Changing a nanobody against ribosomal protein L27

The starting design is a 119-residue nanobody (VHH), modelled against 60S ribosomal protein L27 from Anaeramoeba flamelloides. All structures and binding effects here are computed rather than measured, and rest on how a structure prediction model judges the interface.

Target sequence: MNIYKEKKAVILLRGRFAGRKAVVIQNWDEANPKGYNFPHCLVVGIDHYPKKINRQMKKRQKARRSSVKPFVKVVNQAHLMPTRYNISLNVSKKKANLKLFGDVSTRSEMKKELKKALTKKYLNGKNKWLFTKLRF

Starting design: QVQLQESGGGLVQAGGSLRLSCAASGTISNILMDGWYRQAPGKQREWVAGINPEGHKNYADFVKGRFTISRDNAKNTVFLQMNSLKPEDTAVYYCNRLLDDREGEPGPWGKGTQVTVSS

This is the structural model for those sequences.
């Protein structure tokens, strides 16, 4: 059974983003031809969290406070803790995948697409769990 | 609300074993991960082991098969079996229960339990 299937919500256990929540974009349970010698996932999570907004704020202020800065990483499955949650980001696989991650320019474009998707979910009040900072 | 109490630490010679316990009170629903952490003097607290509600376990690299995390749901208790202890394992060990945020914020860190490994 694939514990790290696409949309699985996970917690990172190592690295700069240890303790952060993330969502699996792509999963490989075995070494793949791209040079990763371990089971791995491409994941997206929140680097900088959005702030609360209210109806009294101006449009520019709302946009700034609701903006989400994502991180995107390839992570060894041994450095992930799976959760019971699944989260759909509604980003097509053509716009977010390992091939795009491998090049600086396309990785930047992929991060922009993921930022838009995450910001939209935050503003619509969806998947609130993902946008809440974990305590460590 | 969840409250955690660590126990089972002590003084042991290198190569010895200890079993740490983390007794939790309160609800056992909404858990994302139970974890053991340690902090040596002058160092930052570091993650040691984690277990999720489905029983999936992960360990820090320095564990190298020497420690085992487990959970007894009936007693609402998490354990860390530590074997083949080394002097560098000397630290205060803490447990912490990571909850999903729908149920509120996790509680603060406890006092921990001291593990001292002599050479």

Residues are numbered sequentially along each chain, not by an antibody scheme. The binder uses all three CDR loops and part of its framework. In CDR1, L32 rests against target I11, W129 and L134, and M33 against target L13, M81 and F136. In CDR2, N52 and N58 hydrogen-bond to the target's backbone between A78 and P82, while H56 bonds to target Y4. In CDR3, L98 meets target L134 and F136, and D100 forms a salt bridge with target R84. From the framework, Y37 and W109 touch target F136, W47 covers target L13, and D61 pairs with target R14.

1. Does G50N bring about stronger binding than that of the starting design? No, predicted binding weakens sharply. Binder G50, in CDR2, only grazes target M81, and with asparagine there the model cannot place the nanobody reliably. Glycine has no side chain, so the change adds both bulk and a polar amide beside a greasy patch. The surrounding residues, as they stand, may accommodate that poorly.

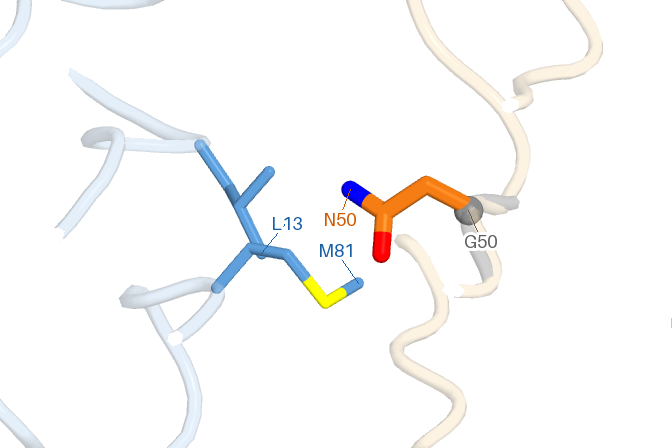
G50N laid onto the earlier design's pose, with the old side chain in gray, the new one in orange, and target L13 and M81 in blue. In every panel, a dashed line is a polar contact in that particular model; the description keeps to bonds found in a majority of the models.

2. Does D100N make the binder bind the target better? No, it is predicted to bind far worse. Binder D100 forms a salt bridge with target R84, hydrogen-bonds to target Y85, and lies against the rings of Y85 and W129. The mutant has no dependable pose. Asparagine keeps nearly the same shape but drops the negative charge, which suggests that the charge facing the arginine is what matters.

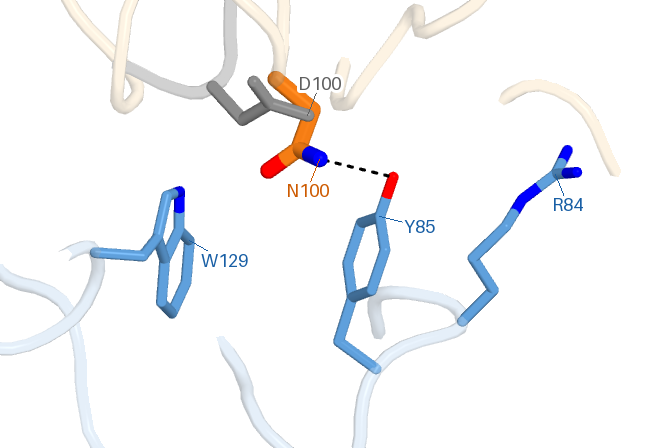
D100N with target R84, Y85 and W129.

3. Can the P53T mutant out-bind the running best? No, it falls short in the prediction. Binder P53, in CDR2, has no lasting contact with the target, and threonine only brushes target R84. Elsewhere, binder W47 gains contact with target F136, while binder N58 loses its hydrogen bond to the backbone of target A78. Proline restricts the backbone, so it may help by holding CDR2 in shape.

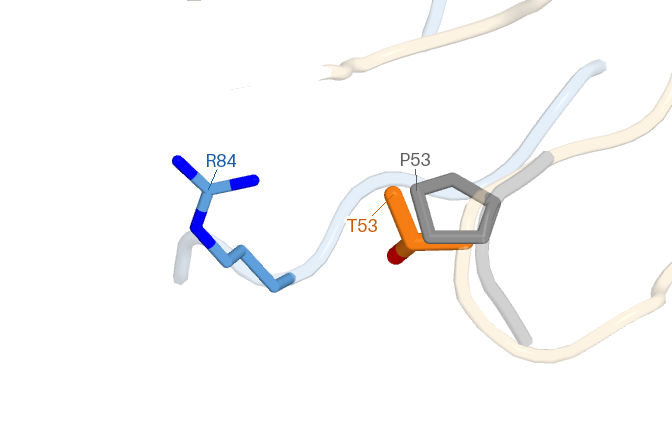
P53T with target R84.

4. Do G50N and G107N together make this binder stickier to the target? No, it is modelled as far less sticky. Binder G50 lightly touches target M81, and binder G107, in CDR3, has no regular partner. With both replaced, no convincing complex emerges. G50N alone already causes a large drop, so this mutant says little about G107N.

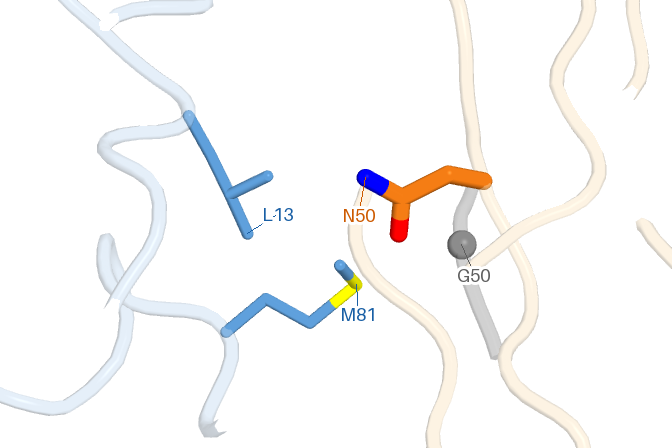
The G50N site of the double mutant, with target L13 and M81.

5. How does L32F compare with the running best? It is expected to underperform by a wide margin. Binder L32 nestles among target I11, W129 and L134, whereas the phenylalanine mutant cannot be placed with confidence. Both side chains are hydrophobic, so the likely problem is shape: a broad, rigid ring may not fit where a branched leucine does.

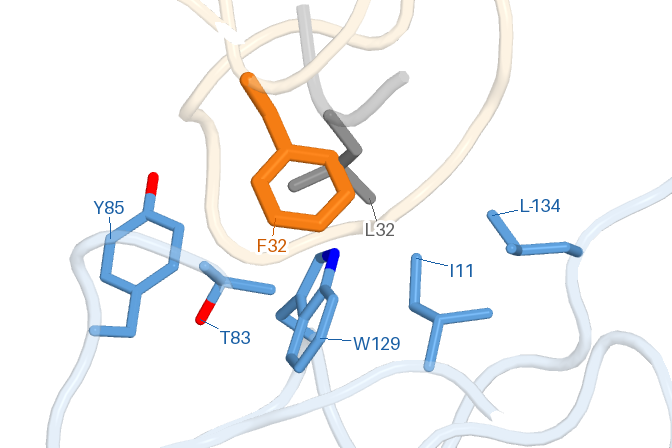
L32F with target I11, T83, Y85, W129 and L134.

6. What are I51F and D101G likely to do to binding? They are predicted to diminish it greatly. Binder I51, in CDR2, just reaches target M81, and binder D101, in CDR3, just reaches target T132. Such faint contacts do not explain why the mutant lacks a reliable pose. A larger ring could disturb the nanobody's own packing, or glycine could loosen the loop beside binder D100, but neither change is tested alone.

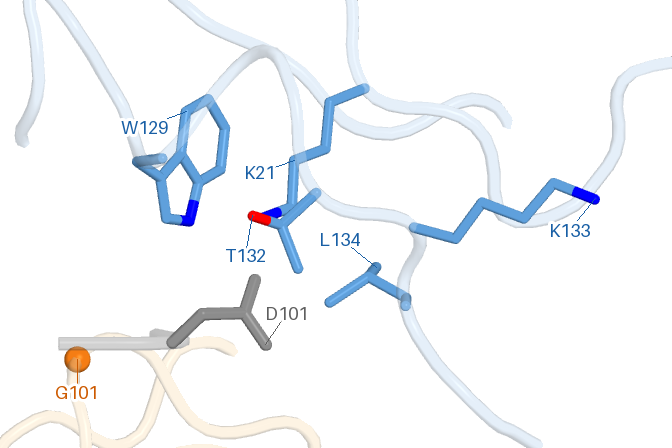
The D101G site, with target K21, W129, T132, K133 and L134.

7. Does Y59W bring about stronger binding than that of the running best? No, computed binding weakens. Binder Y59, at the end of CDR2, makes no consistent target contact, while W59 forms a backbone hydrogen bond with target R14. The contacts do not account for the decline, and they show that an added hydrogen bond need not improve a design.

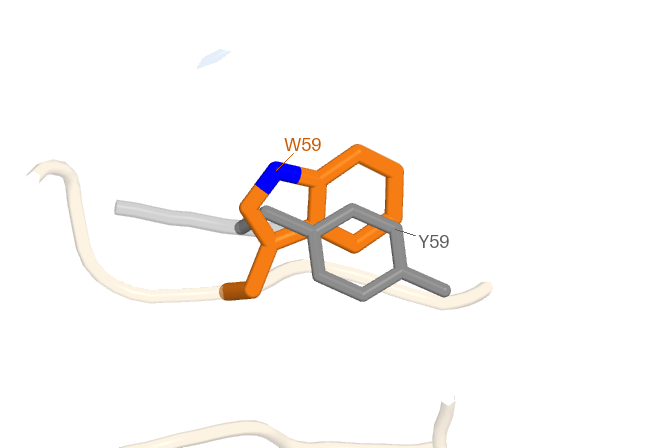
Y59W, with no target residue near enough to draw.

8. Does G50E make the binder bind the target better? No, the prediction is much worse. The light touch of binder G50 on target M81 gives way to an uncertain placement of the whole nanobody. Glutamate brings length and a negative charge next to a nonpolar surface, and burying that charge without a partner would probably be costly.

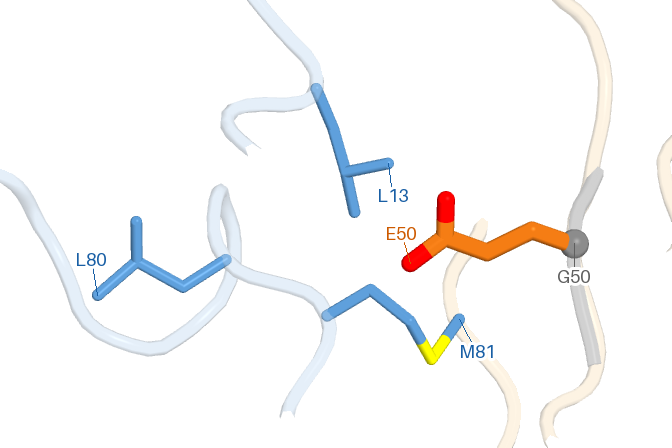
G50E laid onto the earlier design's pose, with target L13, L80 and M81.

9. Can the L32P mutant out-bind the running best? No, it is predicted to fall far short. No trustworthy pose replaces the one in which binder L32 sits against target I11, W129 and L134. Proline has less reach than leucine and constrains the backbone, so it may both leave this patch unfilled and bend CDR1.

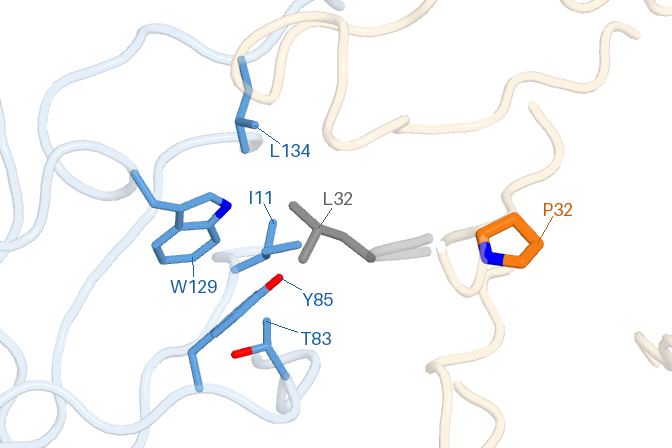
L32P laid onto the earlier design's pose, with target I11, T83, Y85, W129 and L134.

10. Does I31L make this binder stickier to the target? Yes, it is modelled as stickier. Binder I31, in CDR1, only skims target R84, whereas L31 makes a backbone hydrogen bond with it. Binder N58 meanwhile loses its bond to the backbone of target A78. Leucine branches farther from the main chain than isoleucine does, which may let the loop settle into a better bonding position. I31L is carried forward in the new running best.

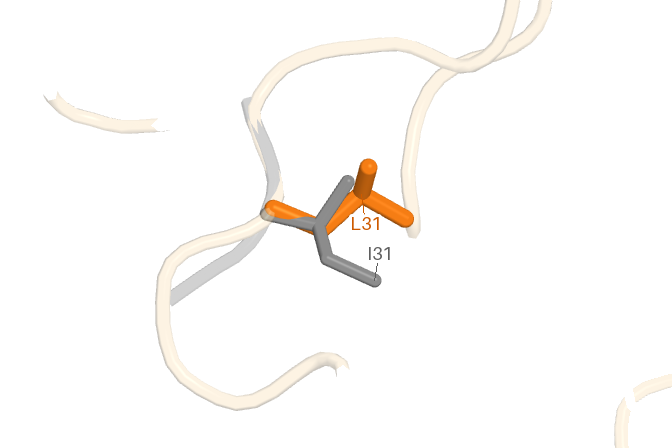
I31L, with no target residue near enough to draw.

11. How does adding G50N and E103P affect the running best? The mutant is expected to underperform it badly. Binder G50 still grazes target M81, and binder E103, in CDR3, has no stable contact. After the changes, the model finds no reliable arrangement. Given its earlier showing, G50N could be enough to explain this, leaving the effect of proline unknown.

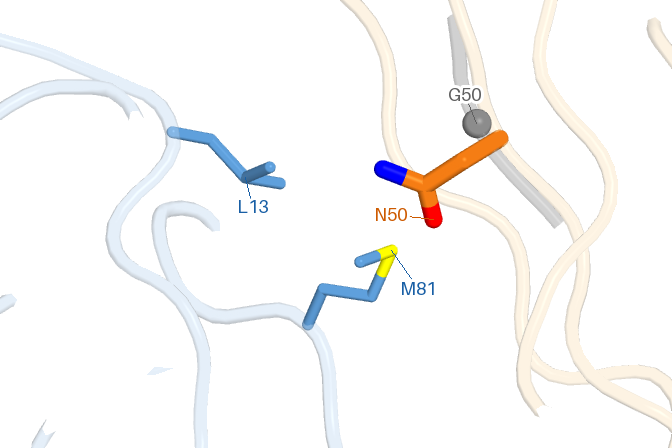
The G50N site of this mutant, with target L13 and M81.

12. What is G50N alone likely to do to binding, now that L31 is in place? It is predicted to diminish it severely. Once more, replacing the glycine beside target M81 leaves the pose unresolved. I31L evidently does not make the asparagine acceptable, and the drop does not require E103P.

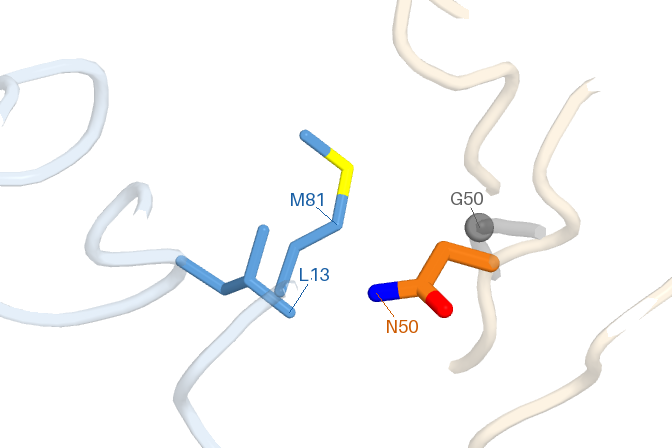
G50N in the I31L design, with target L13 and M81.

13. Does L32D bring about stronger binding than that of the running best? No, predicted binding weakens drastically. In the running best, binder L32 contacts target I11, T83, Y85, W129 and L134, while the aspartate mutant has no credible pose. A short, charged side chain would give up water to enter this largely nonpolar site and probably get little in return.

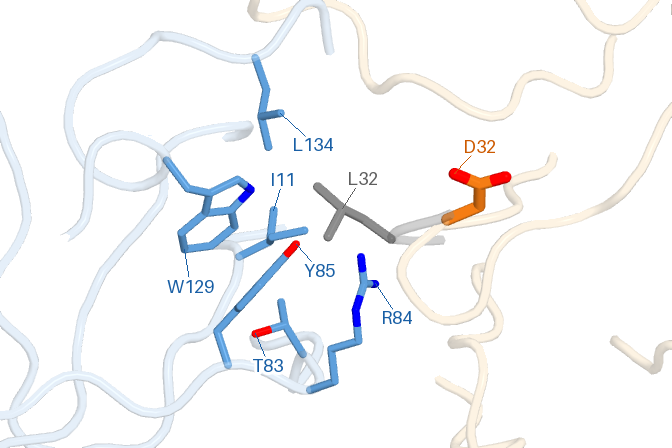
L32D laid onto the earlier design's pose, with target I11, T83, R84, Y85, W129 and L134.

14. Do G50N and N58K together make the binder bind the target better? Yes, predicted binding goes up. Where glycine only grazed target M81, binder N50 rests on target L13. Binder K58, also in CDR2, keeps the old contacts with target L13 and A78 and adds target M81. It exchanges a hydrogen bond to the backbone of target L80 for one to that of Q77, and also bonds to target Y4. Lysine seems suited to this spot because its long carbon chain can lie on nonpolar residues while its tip reaches polar groups.

The neighbours adjust too. Binder H56 leaves target Y4 and M81 for I3, binder M33 takes over from L98 in touching target I11, and binder D100 regains the salt bridge with target R84 seen at the start. Since G50N alone does so poorly in the same background, N58K is what makes this pair work, perhaps by reseating CDR2. N58K is not tested alone, so whether N50 helps or is merely tolerated stays open. Both changes join I31L in the running best.

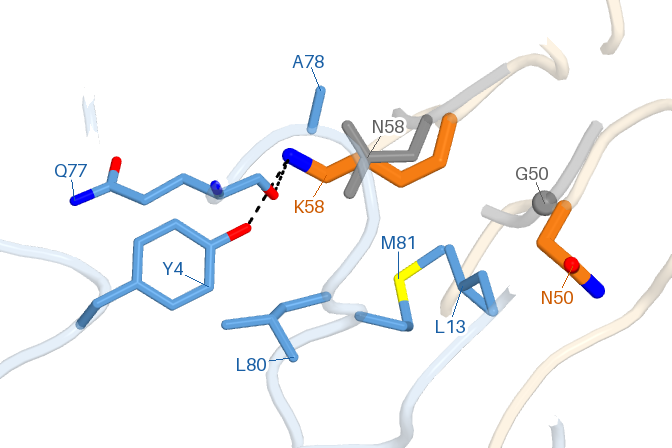
N58K and G50N with target Y4, L13, Q77, A78, L80 and M81.

15. Can the G107N mutant out-bind the running best? Yes, the model predicts that it can. Binder G107 now lightly touches target R135, and asparagine turns that into a hydrogen bond to the backbone of R135, although binder M33 loses contact with target I11. The amide plausibly helps fasten CDR3 to the target's C-terminal tail. No such benefit shows in mutant 4, where G50N probably dominates. G107N is carried forward.

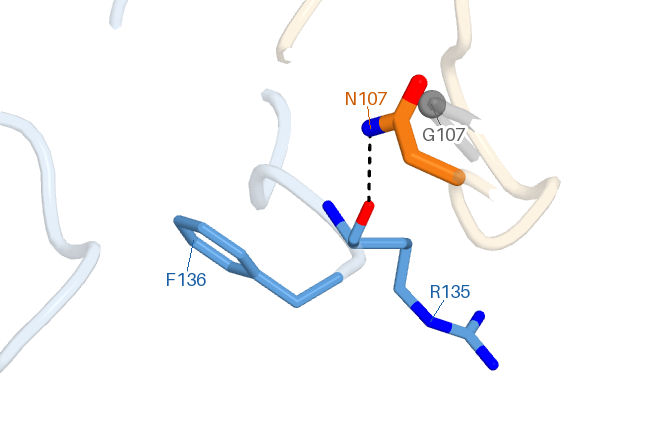
G107N with target R135 and F136.

16. Does L98E make this binder stickier to the target? No, it is computed to be less sticky. Binder L98 lies against target L134 and F136, and glutamate keeps only F136. Binder D100 also loses a hydrogen bond to target W129, and new contacts from binder M33 to target I11 and F136 do not make up the difference. A carboxylate is probably a poor substitute for leucine against these hydrophobic tail residues.

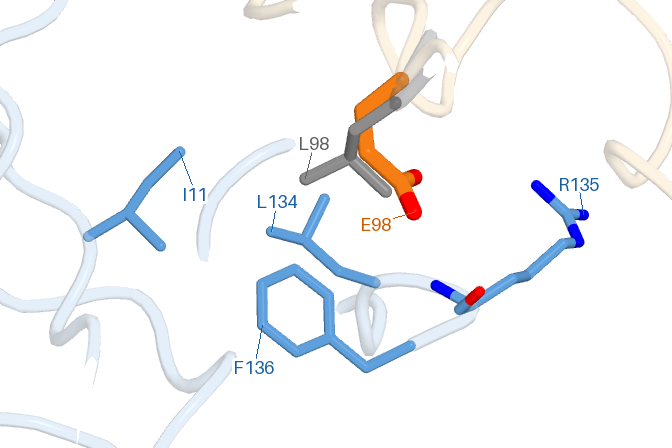
L98E with target I11, L134, R135 and F136.

17. How does L32T compare with the running best? It is expected to underperform. Binder T32 still touches target I11 and L134 but loses leucine's contact with target W129. Elsewhere, binder M33 gains target I11 and binder Y37 gains target F136. Threonine, shorter and more polar, appears to fill the site only partly, so the running best keeps L32.

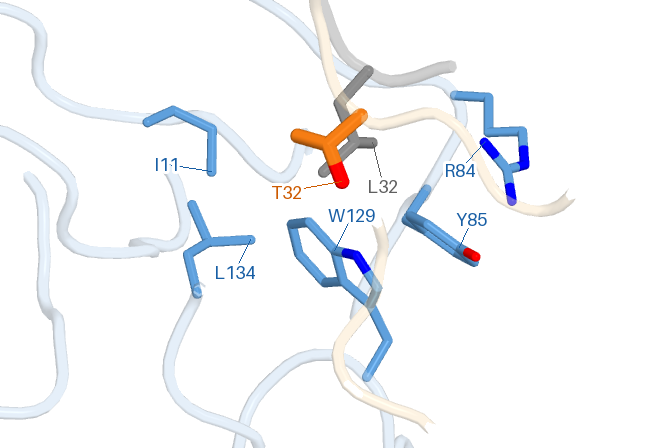
L32T with target I11, R84, Y85, W129 and L134.

The best design overall is mutant 15, which carries I31L, G50N, N58K and G107N. It is predicted to bind far better than the starting design, and its interface is modelled with confidence.

Final design: QVQLQESGGGLVQAGGSLRLSCAASGTISNLLMDGWYRQAPGKQREWVANINPEGHKKYADFVKGRFTISRDNAKNTVFLQMNSLKPEDTAVYYCNRLLDDREGEPNPWGKGTQVTVSS

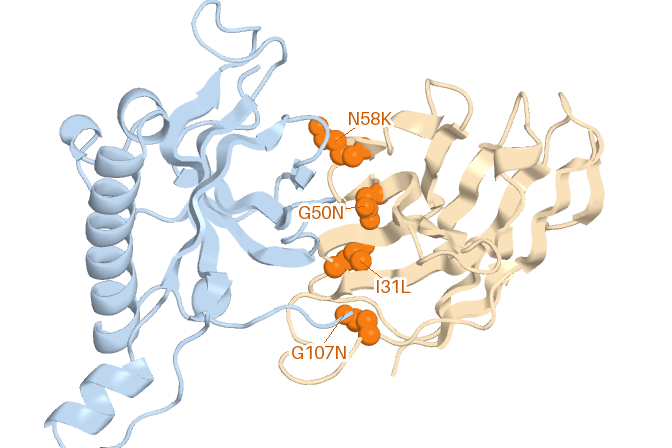
The whole final complex, with the target in pale blue, the binder in pale orange, and the side chains that differ from the start as orange spheres.

What does this target want from a binder? The predictions favor well-fitted hydrophobic side chains, supported by polar groups that have specific partners. Leucine is preferred at binder position 32, against target I11, W129 and L134, and at position 98, against target L134 and F136. Binder M33, W47 and W109 extend that nonpolar contact, though they are untested. Position 100 favors a negative charge facing target R84.

Around these, the predictions favor leucine at binder position 31, with its backbone bond to target R84, and asparagine at 107, reaching the backbone of target R135. In CDR2 they favor lysine at 58 together with asparagine at 50, covering target L13 and M81 and reaching target Y4 and Q77. They argue against aromatic, acidic, small polar or proline replacements at binder position 32, glutamate at 50 or 98, a neutral amide at 100, and N50 without K58. Binder P53 and Y59 also fare better than the replacements tried, even though neither has a steady hold on the target.